Mutations in a helical minibinder directed at GTP 3',8-cyclase

The binder covered a surface of GTP 3',8-cyclase made of loops and short helical segments, where exposed methionine, proline and aromatic side chains lay among charged ones. The starting design had 89 residues in three helices, of which the second and third supplied most of the interface. All structures described here, and all gains, losses and neutral effects, were estimated by computation rather than measured.

Target sequence: MNGSSANPRAALSSAMTDPFGRTISYLRVSVTDRCDLRCFYCMSEDMTFLPKADLLTLEELDRLCSAFIAKGVKKLRLTGGEPLVRRNVMTLVRSLSRHLSSGALSELTLTTNGTQLAKYARELADCGVRRINVSLDTLDPKKFREITRWGEIDKVLEGIEAARAAGLAVKINAVALKNLNEDELPSLMRWAHGKNMGLTLIEVMPMGEIGAGRIDQYLPLSLVRARLAQQFTLMDLAESTGGPARYVSVAETGGKLGFITPMTHNFCESCNRVRITCTGTLHTCLGHEDASDLRKPLRASDDDMLLADAIDRAIGLKPKGHDFIIDRRHNRPSVSRHMSVTGG

Starting binder sequence: MTHEEYKKKYKDTLKEARRLIKETRKAIKAGKSKKELRKMLKDVISKISDLAALFQALERAGDPDAKKYLRQLQQSYKDLEELYFKVEQ

Folding the sequences together gives this model.
């Protein structure tokens, strides 16, 4: 038996390490492109959704996530557009919870807009979900409708209370928006901390085809932090949760405040996170030769070893030189919102 | 658009972003009105947003210079942050 051939998969097989030596232990998975809200910084109002056949089935998602867990992923976050609007999504959550029971997975969690959360909070907790992120940019019902285009804030607030009653630890993710919620951020922080919930603020670059008003709403978090420091005592925390946020403690409220910026999330060289789209496309944090179609190998064979090989190739191999075409439908506002919200 | 066309557009956009940043720094030093400075900031934000989108396209294509582009984008973003702070504090 000749063992002389170098196998790129062998170089990556002991732990899931990308070509730059970073260990990949965090996976973010979009389970749908659909959402029951149309947040202006994320989606156009007339958004076209993918055909259902292009989305991974819940069985395919389970199989793919399980393959990543077998390769050393310890934290799994379900996202989407809105994950809780995916029909039968709790079938997936229940199936993935077996990895929490075995100890192969350390944490299973979600990022949600909260509108469906009251319905599912108890079952999420029963499946071993311990922590969730809820997206909420304002407590003002009128501003909430402006931002989400038709959302009703009471559904989100009811969802948060149901999650807290179920014993889930809740962290609020809020996009910081000039001239919309800018003046409300101290109150939002006090509200969250008063309910023993964390708050993470998210800076979003205005990108893509959504034009009017978005540049006017850009608000860098360095300015937000400076303004908060005039009212609060902010102490840097050395510890990281493995996500893109950088945290401070707030002496006056006793809580933690997180900051996610493009530098800590979208354009960070040091992150160890990968994400999978709802169609099975793999993206790594650095993004070098990383857009790989895992749907095709998933559907070509039931052999988990072939899937494991496809994952190794997607992480370790560069695509051959080809002209490329930007997929405008997949890279537009939903990708931008998706990355910002789900990264918090 | 082809890979080479995207590379060219990225380089042109970076050049323009740097020019706008430089002009905005000059305007701040010259004591221009806050209204004028805000208009200039909008242009910088717009151009850096274009640059970020072009970078993502090149990164997904596996462009061998992706690390270089990332550092250039990160620097442009830091420059925007500094300008924004000076104008809006």
């Amino acid at each position: 038996m000749n063992g002389s051939s170098a196998n790129p998969r062998a170089a990556l097989s002991s732990a899931m390490t990308d070509p730059f030596g970073r260990t990949i232990s965090y996976l973010r998975v979009s389970v749908t492109d659909r959402c029951d809200l149309r947040c202006f910084y994320c989606m156009s109002e007339d958004m076209t959704f993918l055909p259902k056949a292009d989305l991974l089935t819940l069985e395919e998602l389970d199989r793919l996530c399980s393959a990543f867990i077998a390769k050393g992923v310890k934290k799994l976050r379900l996202t989407g557009g809105e994950p809780l609007v995916r029909r039968n999504v709790m079938t997936l959550v229940r199936s993935l919870s077996r990895h929490l029971s075995s100890g192969a997975l350390s944490e299973l969690t979600l990022t949600t807009n909260g509108t469906q959360l009251a319905k599912y909070a108890r079952e999420l907790a029963d499946c071993g979900v311990r922590r969730i992120n809820v997206s909420l940019d304002t407590l003002d019902p009128k501003k909430f409708r402006e931002i989400t285009r038709w959302g009703e804030i009471d559904k989100v607030l009811e969802g948060i209370e149901a999650a807290r009653a179920a014993g889930l630890a809740v962290k609020i993710n809020a996009v910081a928006l000039k001239n919309l919620n800018e003046d409300e951020l101290p109150s939002l922080m006090r509200w969250a901390h008063g309910k023993n919930m964390g708050l993470t603020l998210i800076e979003v670059m205005p990108m893509g085809e959504i034009g009017a008003g978005r540049i006017d709403q850009y608000l860098p978090l360095s300015l937000v932090r400076a303004r908060l420091a005039q009212q609060f005592t902010l102490m840097d925390l050395a510890e990281s949760t493995g996500g893109p946020a950088r945290y401070v403690s707030v002496a006056e409220t006793g809580g933690k405040l997180g900051f996610i910026t493009p530098m800590t999330h979208n354009f960070c060289e040091s992150c160890n996170r990968v994400r999978i789209t709802c169609t099975g496309t793999l993206h790594t944090c650095l993004g070098h030769e990383d857009a790989s179609d895992l749907r095709k190998p998933l559907r070509a064979s039931d052999d988990d070893m072939l899937l494991a090989d496809a994952i190794d190739r997607a992480i370790g191999l560069k695509p051959k030189g080809h002209d490329f075409i930007i997929d405008r439908r997949h890279n537009r506002p939903s990708v931008s919102r998706h990355m910002s919200v789900t990264g918090g | 658009m082809t890979h080479e066309e995207y590379k060219k557009k990225y380089k042109d956009t970076l050049k323009e972003a740097r020019r706008l940043i430089k002009e905005t720094r000059k305007a701040i030093k010259a004591g221009k009105s806050k209204k004028e400075l805000r208009k200039m900031l909008k242009d910088v934000i717009s151009k850096i947003s274009d640059l970020a989108a072009l970078f993502q396209a090149l990164e997904r294509a596996g462009d061998p210079d992706a690390k270089k582009y990332l550092r250039q984008l990160q620097q442009s973003y830091k420059d925007l942050e500094e300008l924004y702070f000076k104008v809006e504090q």

Each trial was made on the best design so far and compared with it.

Trial 1. Phenylalanine was introduced in place of both Ser49 and Ala52 in the binder's second helix. Ser49 had only grazed target Pro206 and Met207, while Ala52 had packed against target Met207 and Phe267. The double mutation was predicted to improve binding, and this became the best design so far. Phe49 lay against target Pro206, Ile215 and Tyr218, and Phe52 against Pro206, Pro262 and Met263, although binder Ile45, Ile48 and Leu70 gave up some packing. The rings probably covered nonpolar surface that the small side chains had left open, but their separate contributions could not be assigned.

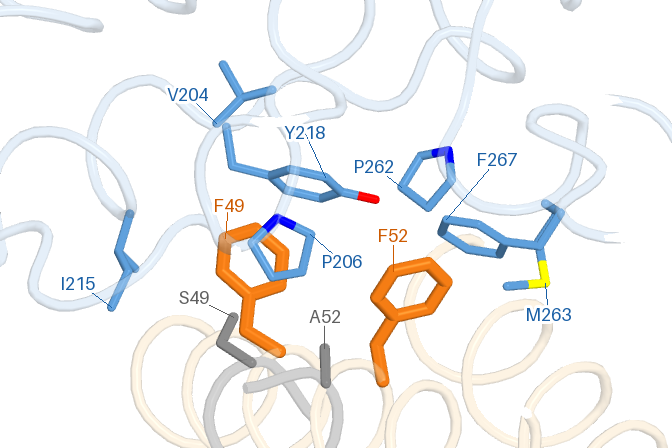
Phenylalanine in place of Ser49 and Ala52, with old side chains in gray, new ones in orange and target residues, including Pro206, Ile215, Tyr218 and Met263, in blue. Dashes in these pictures mark polar contacts in a single prediction; the description keeps to bonds found in a majority of the models.

Trial 2. Lysine was put in place of Tyr77, a third-helix residue that had hydrogen-bonded to target Glu203 and Tyr218 and rested on Pro262 and Met263. The variant was expected to be a stronger binder and was carried forward with both phenylalanines. Lys77 formed a salt bridge with Glu203 and packed along Met263 and Thr264. In the shifted pose, binder Phe49 also reached target Arg214 and Met263, and binder Gln74 hydrogen-bonded to the Thr264 backbone. Lysine plausibly suited this site because its amine could pair with the carboxylate while its aliphatic portion lay on the neighboring loop.

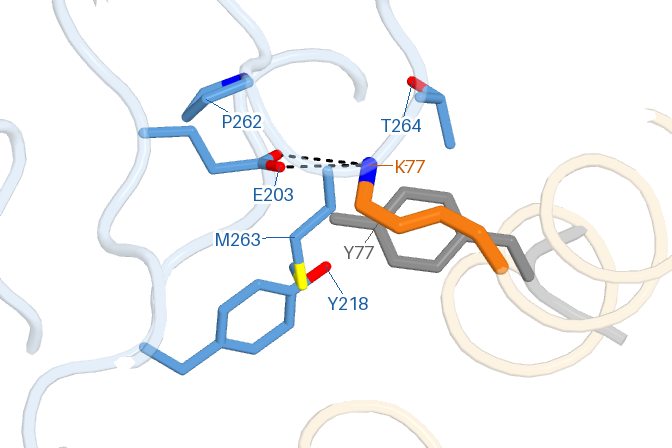
Lysine in place of Tyr77, shown with target Glu203, Tyr218, Met263 and Thr264.

Trial 3. This trial combined aspartate in place of Glu59, in the second helix, with arginine in place of Leu80, in the third. Glu59 had been in marginal contact with target Cys268 and Leu286, and Leu80 had packed on target Tyr218. The pair was predicted to be strongly deleterious and was discarded. Arg80 kept the packing on Tyr218 and added a hydrogen bond to it, while Asp59 remained peripheral. However, the binder moved, separating its Phe49 from target Met263 and its Gln74 from target Thr264. A long, charged side chain may have fitted poorly where leucine had been, though neither mutation was tested alone.

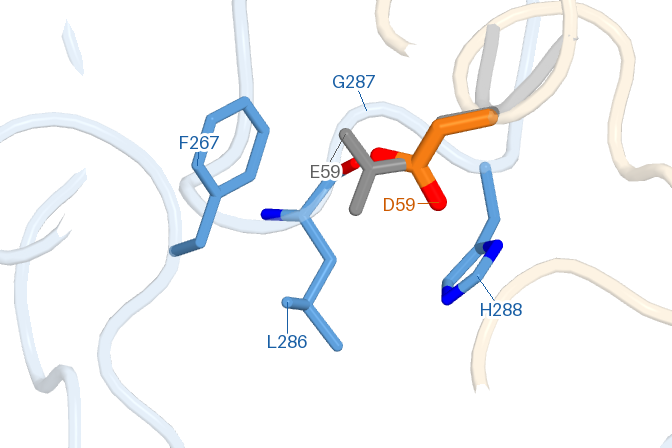
Aspartate in place of Glu59 near target Phe267, Leu286, Gly287 and His288, with the old binder superposed on the new pose.

Trial 4. Isoleucine was tried in place of Phe49, whose ring had spanned target Pro206, Arg214, Ile215, Tyr218 and Met263. The design ranked worse, so phenylalanine stayed. Ile49 kept Pro206 but otherwise met only Met205 and Met207, and the pose changed at the cost of the bond between binder Gln74 and target Thr264. Hydrophobicity alone thus seemed insufficient: a shorter, branched side chain apparently could not reach across to Ile215 and Tyr218.

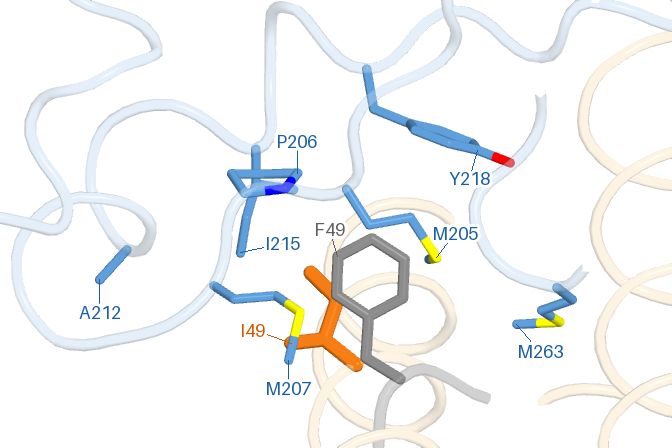
Isoleucine in place of Phe49, shown with target Met205, Pro206, Met207, Ile215 and Tyr218.

Trial 5. Phenylalanine was placed in the second helix in place of Leu54, which had packed against target Ile210. The mutation was predicted to impair binding and was not kept. Phe54 found no stable partner on the target, and as the binder shifted, its Phe49 lost target Arg214 and Met263. The larger, more rigid ring was probably unable to reproduce the fit of leucine against this loop.

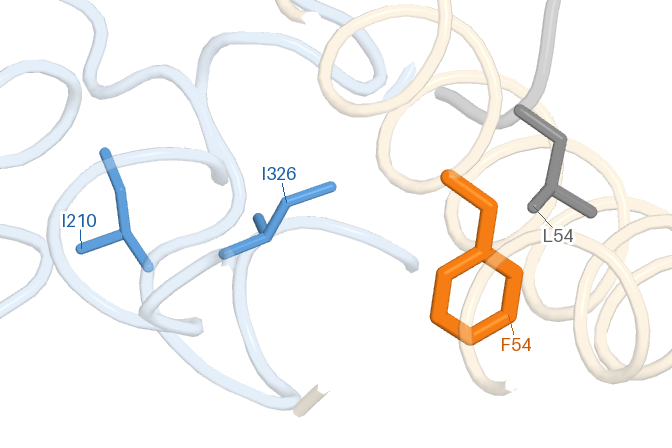
Phenylalanine in place of Leu54, shown with target Ile210 and Ile326.

Trial 6. The next mutation was tryptophan in place of Ser46, a second-helix residue that had only brushed target Ile215. A weaker binder was expected to result, and serine was retained. Trp46 did pack on target Ala212 and Ile215, but the pose moved and binder Phe49 lost contact with target Arg214. The bulky indole may have gained its own contacts by disturbing the seating of the ring one helical turn away.

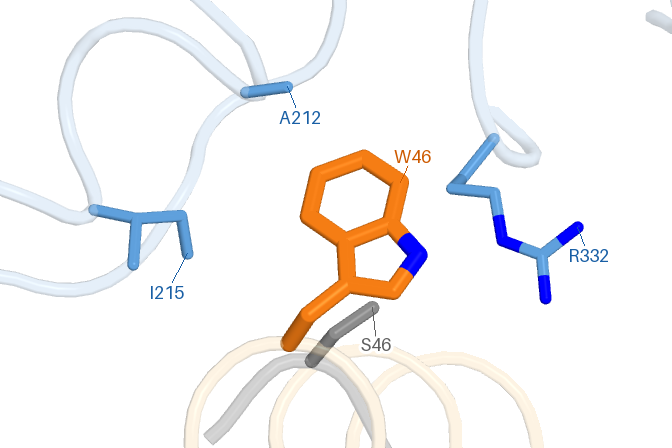
Tryptophan in place of Ser46, shown with target Ala212, Ile215 and Arg332.

Trial 7. Tyrosine was substituted in place of Phe52, which in the best design so far lay on target Met205, Pro206 and Met263. The change was predicted to be neutral and was not adopted. Tyr52 kept Pro206 and Met263 but not Met205, and binder Lys42 no longer packed on target Ile215. Either aromatic ring appeared to serve here, and the added hydroxyl gained no hydrogen bond to the target.

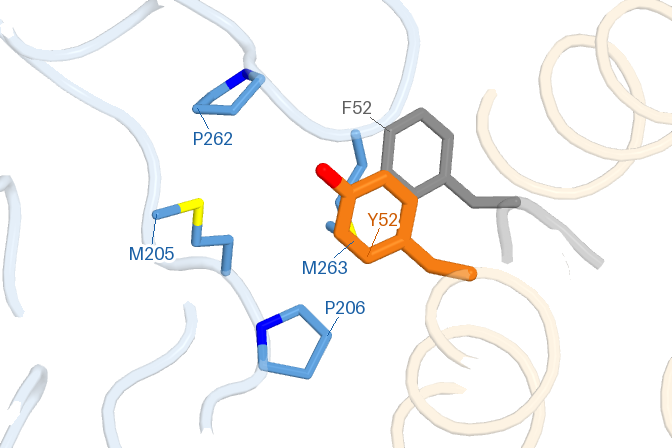
Tyrosine in place of Phe52, shown with target Met205, Pro206, Pro262 and Met263.

Trial 8. Asparagine in place of His3 was paired with tyrosine in place of Lys77. His3, in the first helix, had made no steady contact with the target, whereas Lys77 had bridged to target Glu203 and packed on Met263 and Thr264. This variant ranked worse and was set aside. Asn3 likewise made no lasting contact. Tyr77 hydrogen-bonded to Glu203 and Tyr218, but the salt bridge was gone, as were the contacts of binder Gln74 with Thr264. Because this reversed the gains of trial 2, position 77 was the likelier cause, although an effect of Asn3 could not be excluded.

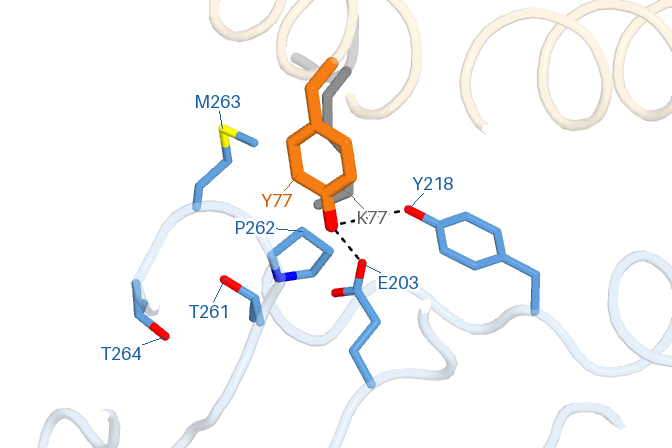
Tyrosine in place of Lys77, shown with target Glu203, Tyr218, Met263 and Thr264.

Trial 9. The third helix received histidine in place of Glu81 and isoleucine in place of Phe85. Glu81 had hydrogen-bonded to target Ser222 and packed on Pro220, while lying near the like charge of Glu203; Phe85 had rested on target Leu223. Together the mutations were predicted to impair binding severely, and both were dropped. The complex could not be modelled reliably, so no new contacts could be described and the loss could not be traced to either position.

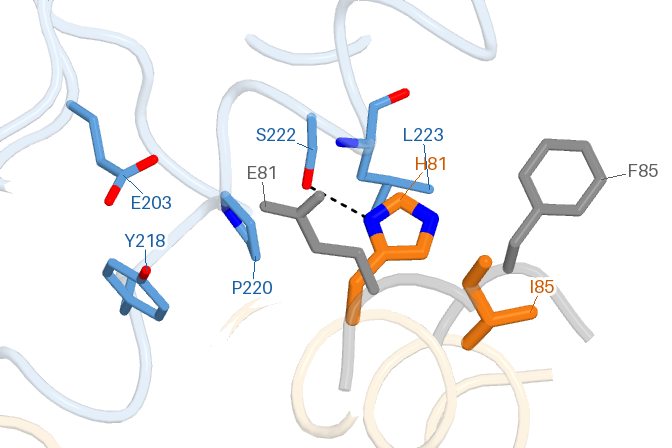
Histidine in place of Glu81 and isoleucine in place of Phe85, shown with target Glu203, Pro220, Ser222 and Leu223.

Trial 10. Proline in place of Lys42 was combined with aspartate in place of Glu59, both in the second helix. Lys42 had packed on target Ile215 and formed a salt bridge with Asp216, and Glu59 had lightly touched target Cys268 and Leu286. The combination was predicted to be deleterious and was not carried forward. Pro42 lost the salt bridge and scarcely reached Ile215, while Asp59 only skimmed Leu286 and Gly287. Proline has no charge and tends to disrupt helices, which offered a plausible explanation. However, Asp59 had also been present in trial 3 and may have contributed to both losses.

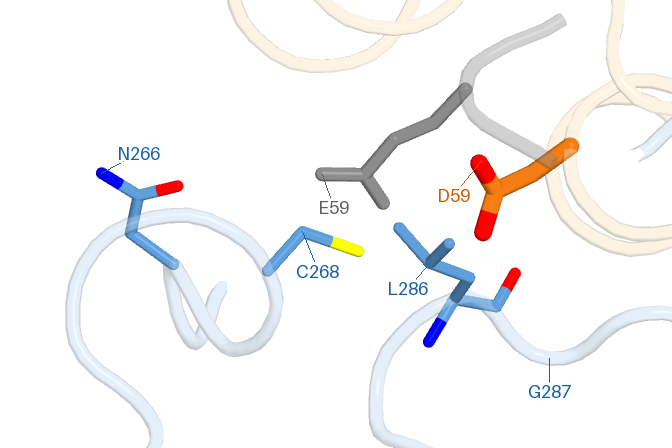
Aspartate in place of Glu59, shown with target Asn266, Cys268, Leu286 and Gly287.

Trial 11. Proline was introduced in place of Met1, at the binder's amino terminus, which had no persistent contact with the target. The design ranked about the same, and methionine was kept. Pro1 also stayed clear of the target, consistent with a position outside the interface. In the altered pose, binder Tyr84 lost its hydrogen bond to target Lys178 without evident cost.

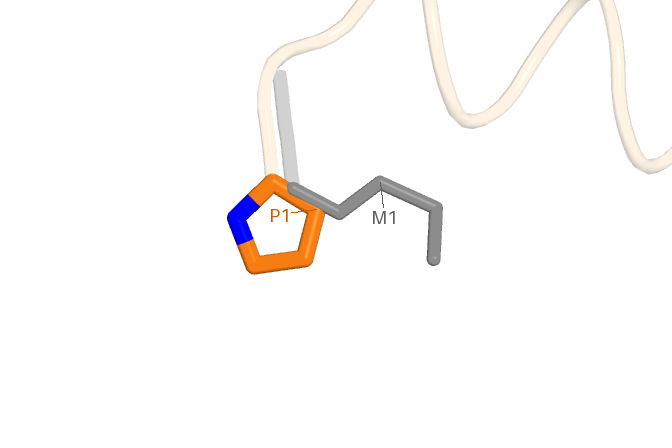
Proline in place of Met1, with the old binder superposed on the new pose and no target residue near enough to be drawn.

Trial 12. Tyrosine in place of Asp50 and glutamine in place of Ala61 were tested together in the second helix. Asp50 had packed on target Ile210 and hydrogen-bonded to the backbone of Gly211, while Ala61 had grazed target Pro319. The variant was expected to be a weaker binder and was rejected. Tyr50 made no stable contact, and Gln61 only brushed target His288. The binder's Phe49 also lost target Arg214 and Met263, and its Phe52 lost Pro206. Losing the short polar side chain that held the Gly211 loop may have mattered most, but the two mutations were not separated.

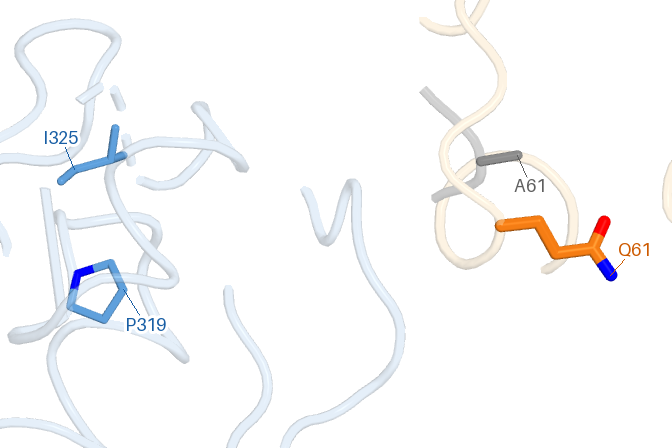
Glutamine in place of Ala61, shown with target Pro319 and Ile325.

Trial 13. Glutamine was put in place of Glu59, removing a charge at the rim of the interface beside target Cys268 and Leu286. The mutation was predicted to leave binding essentially unchanged, and glutamate remained. Gln59 made only glancing contact with target Asn266 and Gly287. The negative charge therefore seemed dispensable, although this said little about shortening the side chain to aspartate.

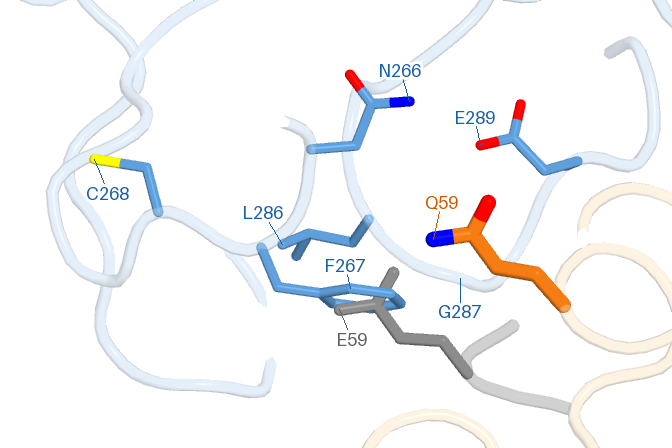
Glutamine in place of Glu59, shown with target Asn266, Cys268, Leu286 and Gly287.

Trial 14. Methionine was tried in place of Ala61, which had made slight contact with target Pro319. The predicted effect was neutral, so alanine was retained. Met61 engaged no target residue steadily, and the pose held. The position evidently had room for a longer side chain, which lent indirect support to Tyr50 as the main liability in trial 12.

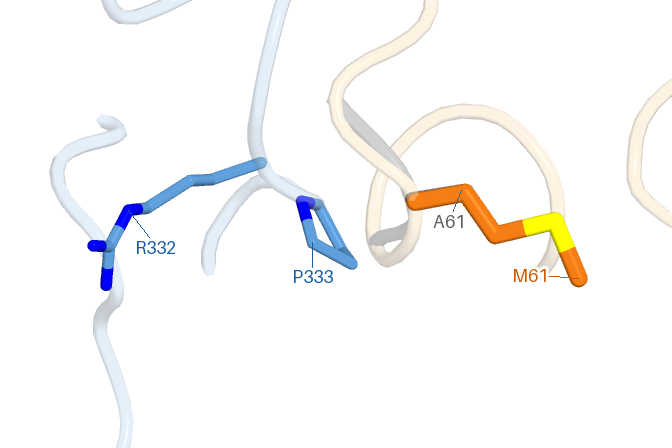
Methionine in place of Ala61 near target Arg332 and Pro333, with the old binder superposed on the new pose.

Trial 15. Glutamine was introduced in place of Glu81, the binder residue that had packed on target Pro220 and hydrogen-bonded to Ser222 close to the carboxylate of Glu203. The design ranked far worse and was discarded. Gln81 kept Pro220 but lost the bond to Ser222. The pose also shifted, taking binder Lys42 off target Ile215 and binder Phe49 off Arg214 and Met263. A carboxylate is a better hydrogen-bond acceptor than an amide, and the bond to Ser222 may have outweighed any repulsion from Glu203. Loss of this glutamate could also have contributed to the result of trial 9.

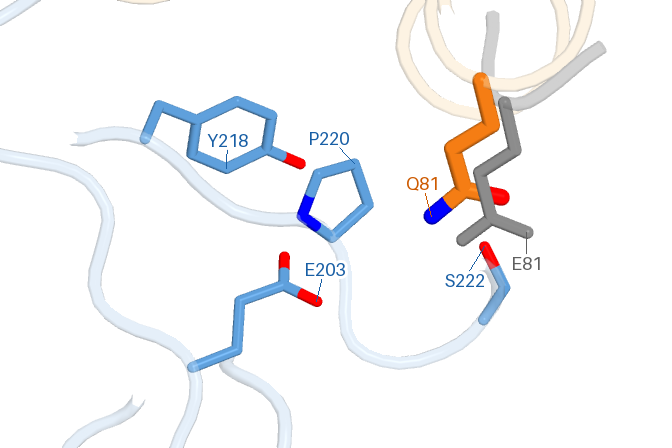
Glutamine in place of Glu81, shown with target Glu203, Tyr218, Pro220 and Ser222.

The best design overall was that of trial 2, with phenylalanine in place of Ser49 and Ala52 and lysine in place of Tyr77. It was expected to be a much stronger binder than the starting design, and its interface was modelled with confidence.

Final binder sequence: MTHEEYKKKYKDTLKEARRLIKETRKAIKAGKSKKELRKMLKDVISKIFDLFALFQALERAGDPDAKKYLRQLQQSKKDLEELYFKVEQ

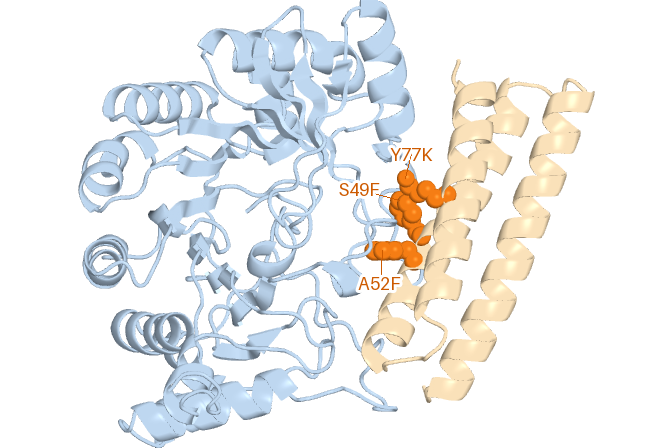
The whole final complex, with the target in pale blue, the binder in pale orange and the side chains that differ from the start as orange spheres.

Against this target, the predictions favored aromatic side chains over the nonpolar patch formed by Pro206, Ile215, Tyr218 and Met263: phenylalanine at binder position 49, and phenylalanine or tyrosine at 52. On the third helix they favored lysine at 77, facing target Glu203, and glutamate at 81, bonded to target Ser222. They also supported keeping binder Leu54 against target Ile210 and, less directly, binder Lys42 at target Asp216, Asp50 at the Gly211 backbone and Leu80 on Tyr218. Binder Tyr84 and Glu88 engaged target Lys178 in the model but were never varied.

The predictions disfavored a smaller, branched side chain at binder position 49, bulky rings at 46 or 54, and removal of the charge at 81, even with a like charge nearby. Proline at 42, tyrosine at 50, aspartate at 59, arginine at 80 and isoleucine at 85 appeared only in unfavorable pairs and warranted more tentative caution. Positions 1, 59 and 61 each tolerated a substitution without predicted benefit. Overall, the predictions favored side chains that preserved the seating of Phe49 and the polar contacts of the third helix over those that added bulk around them.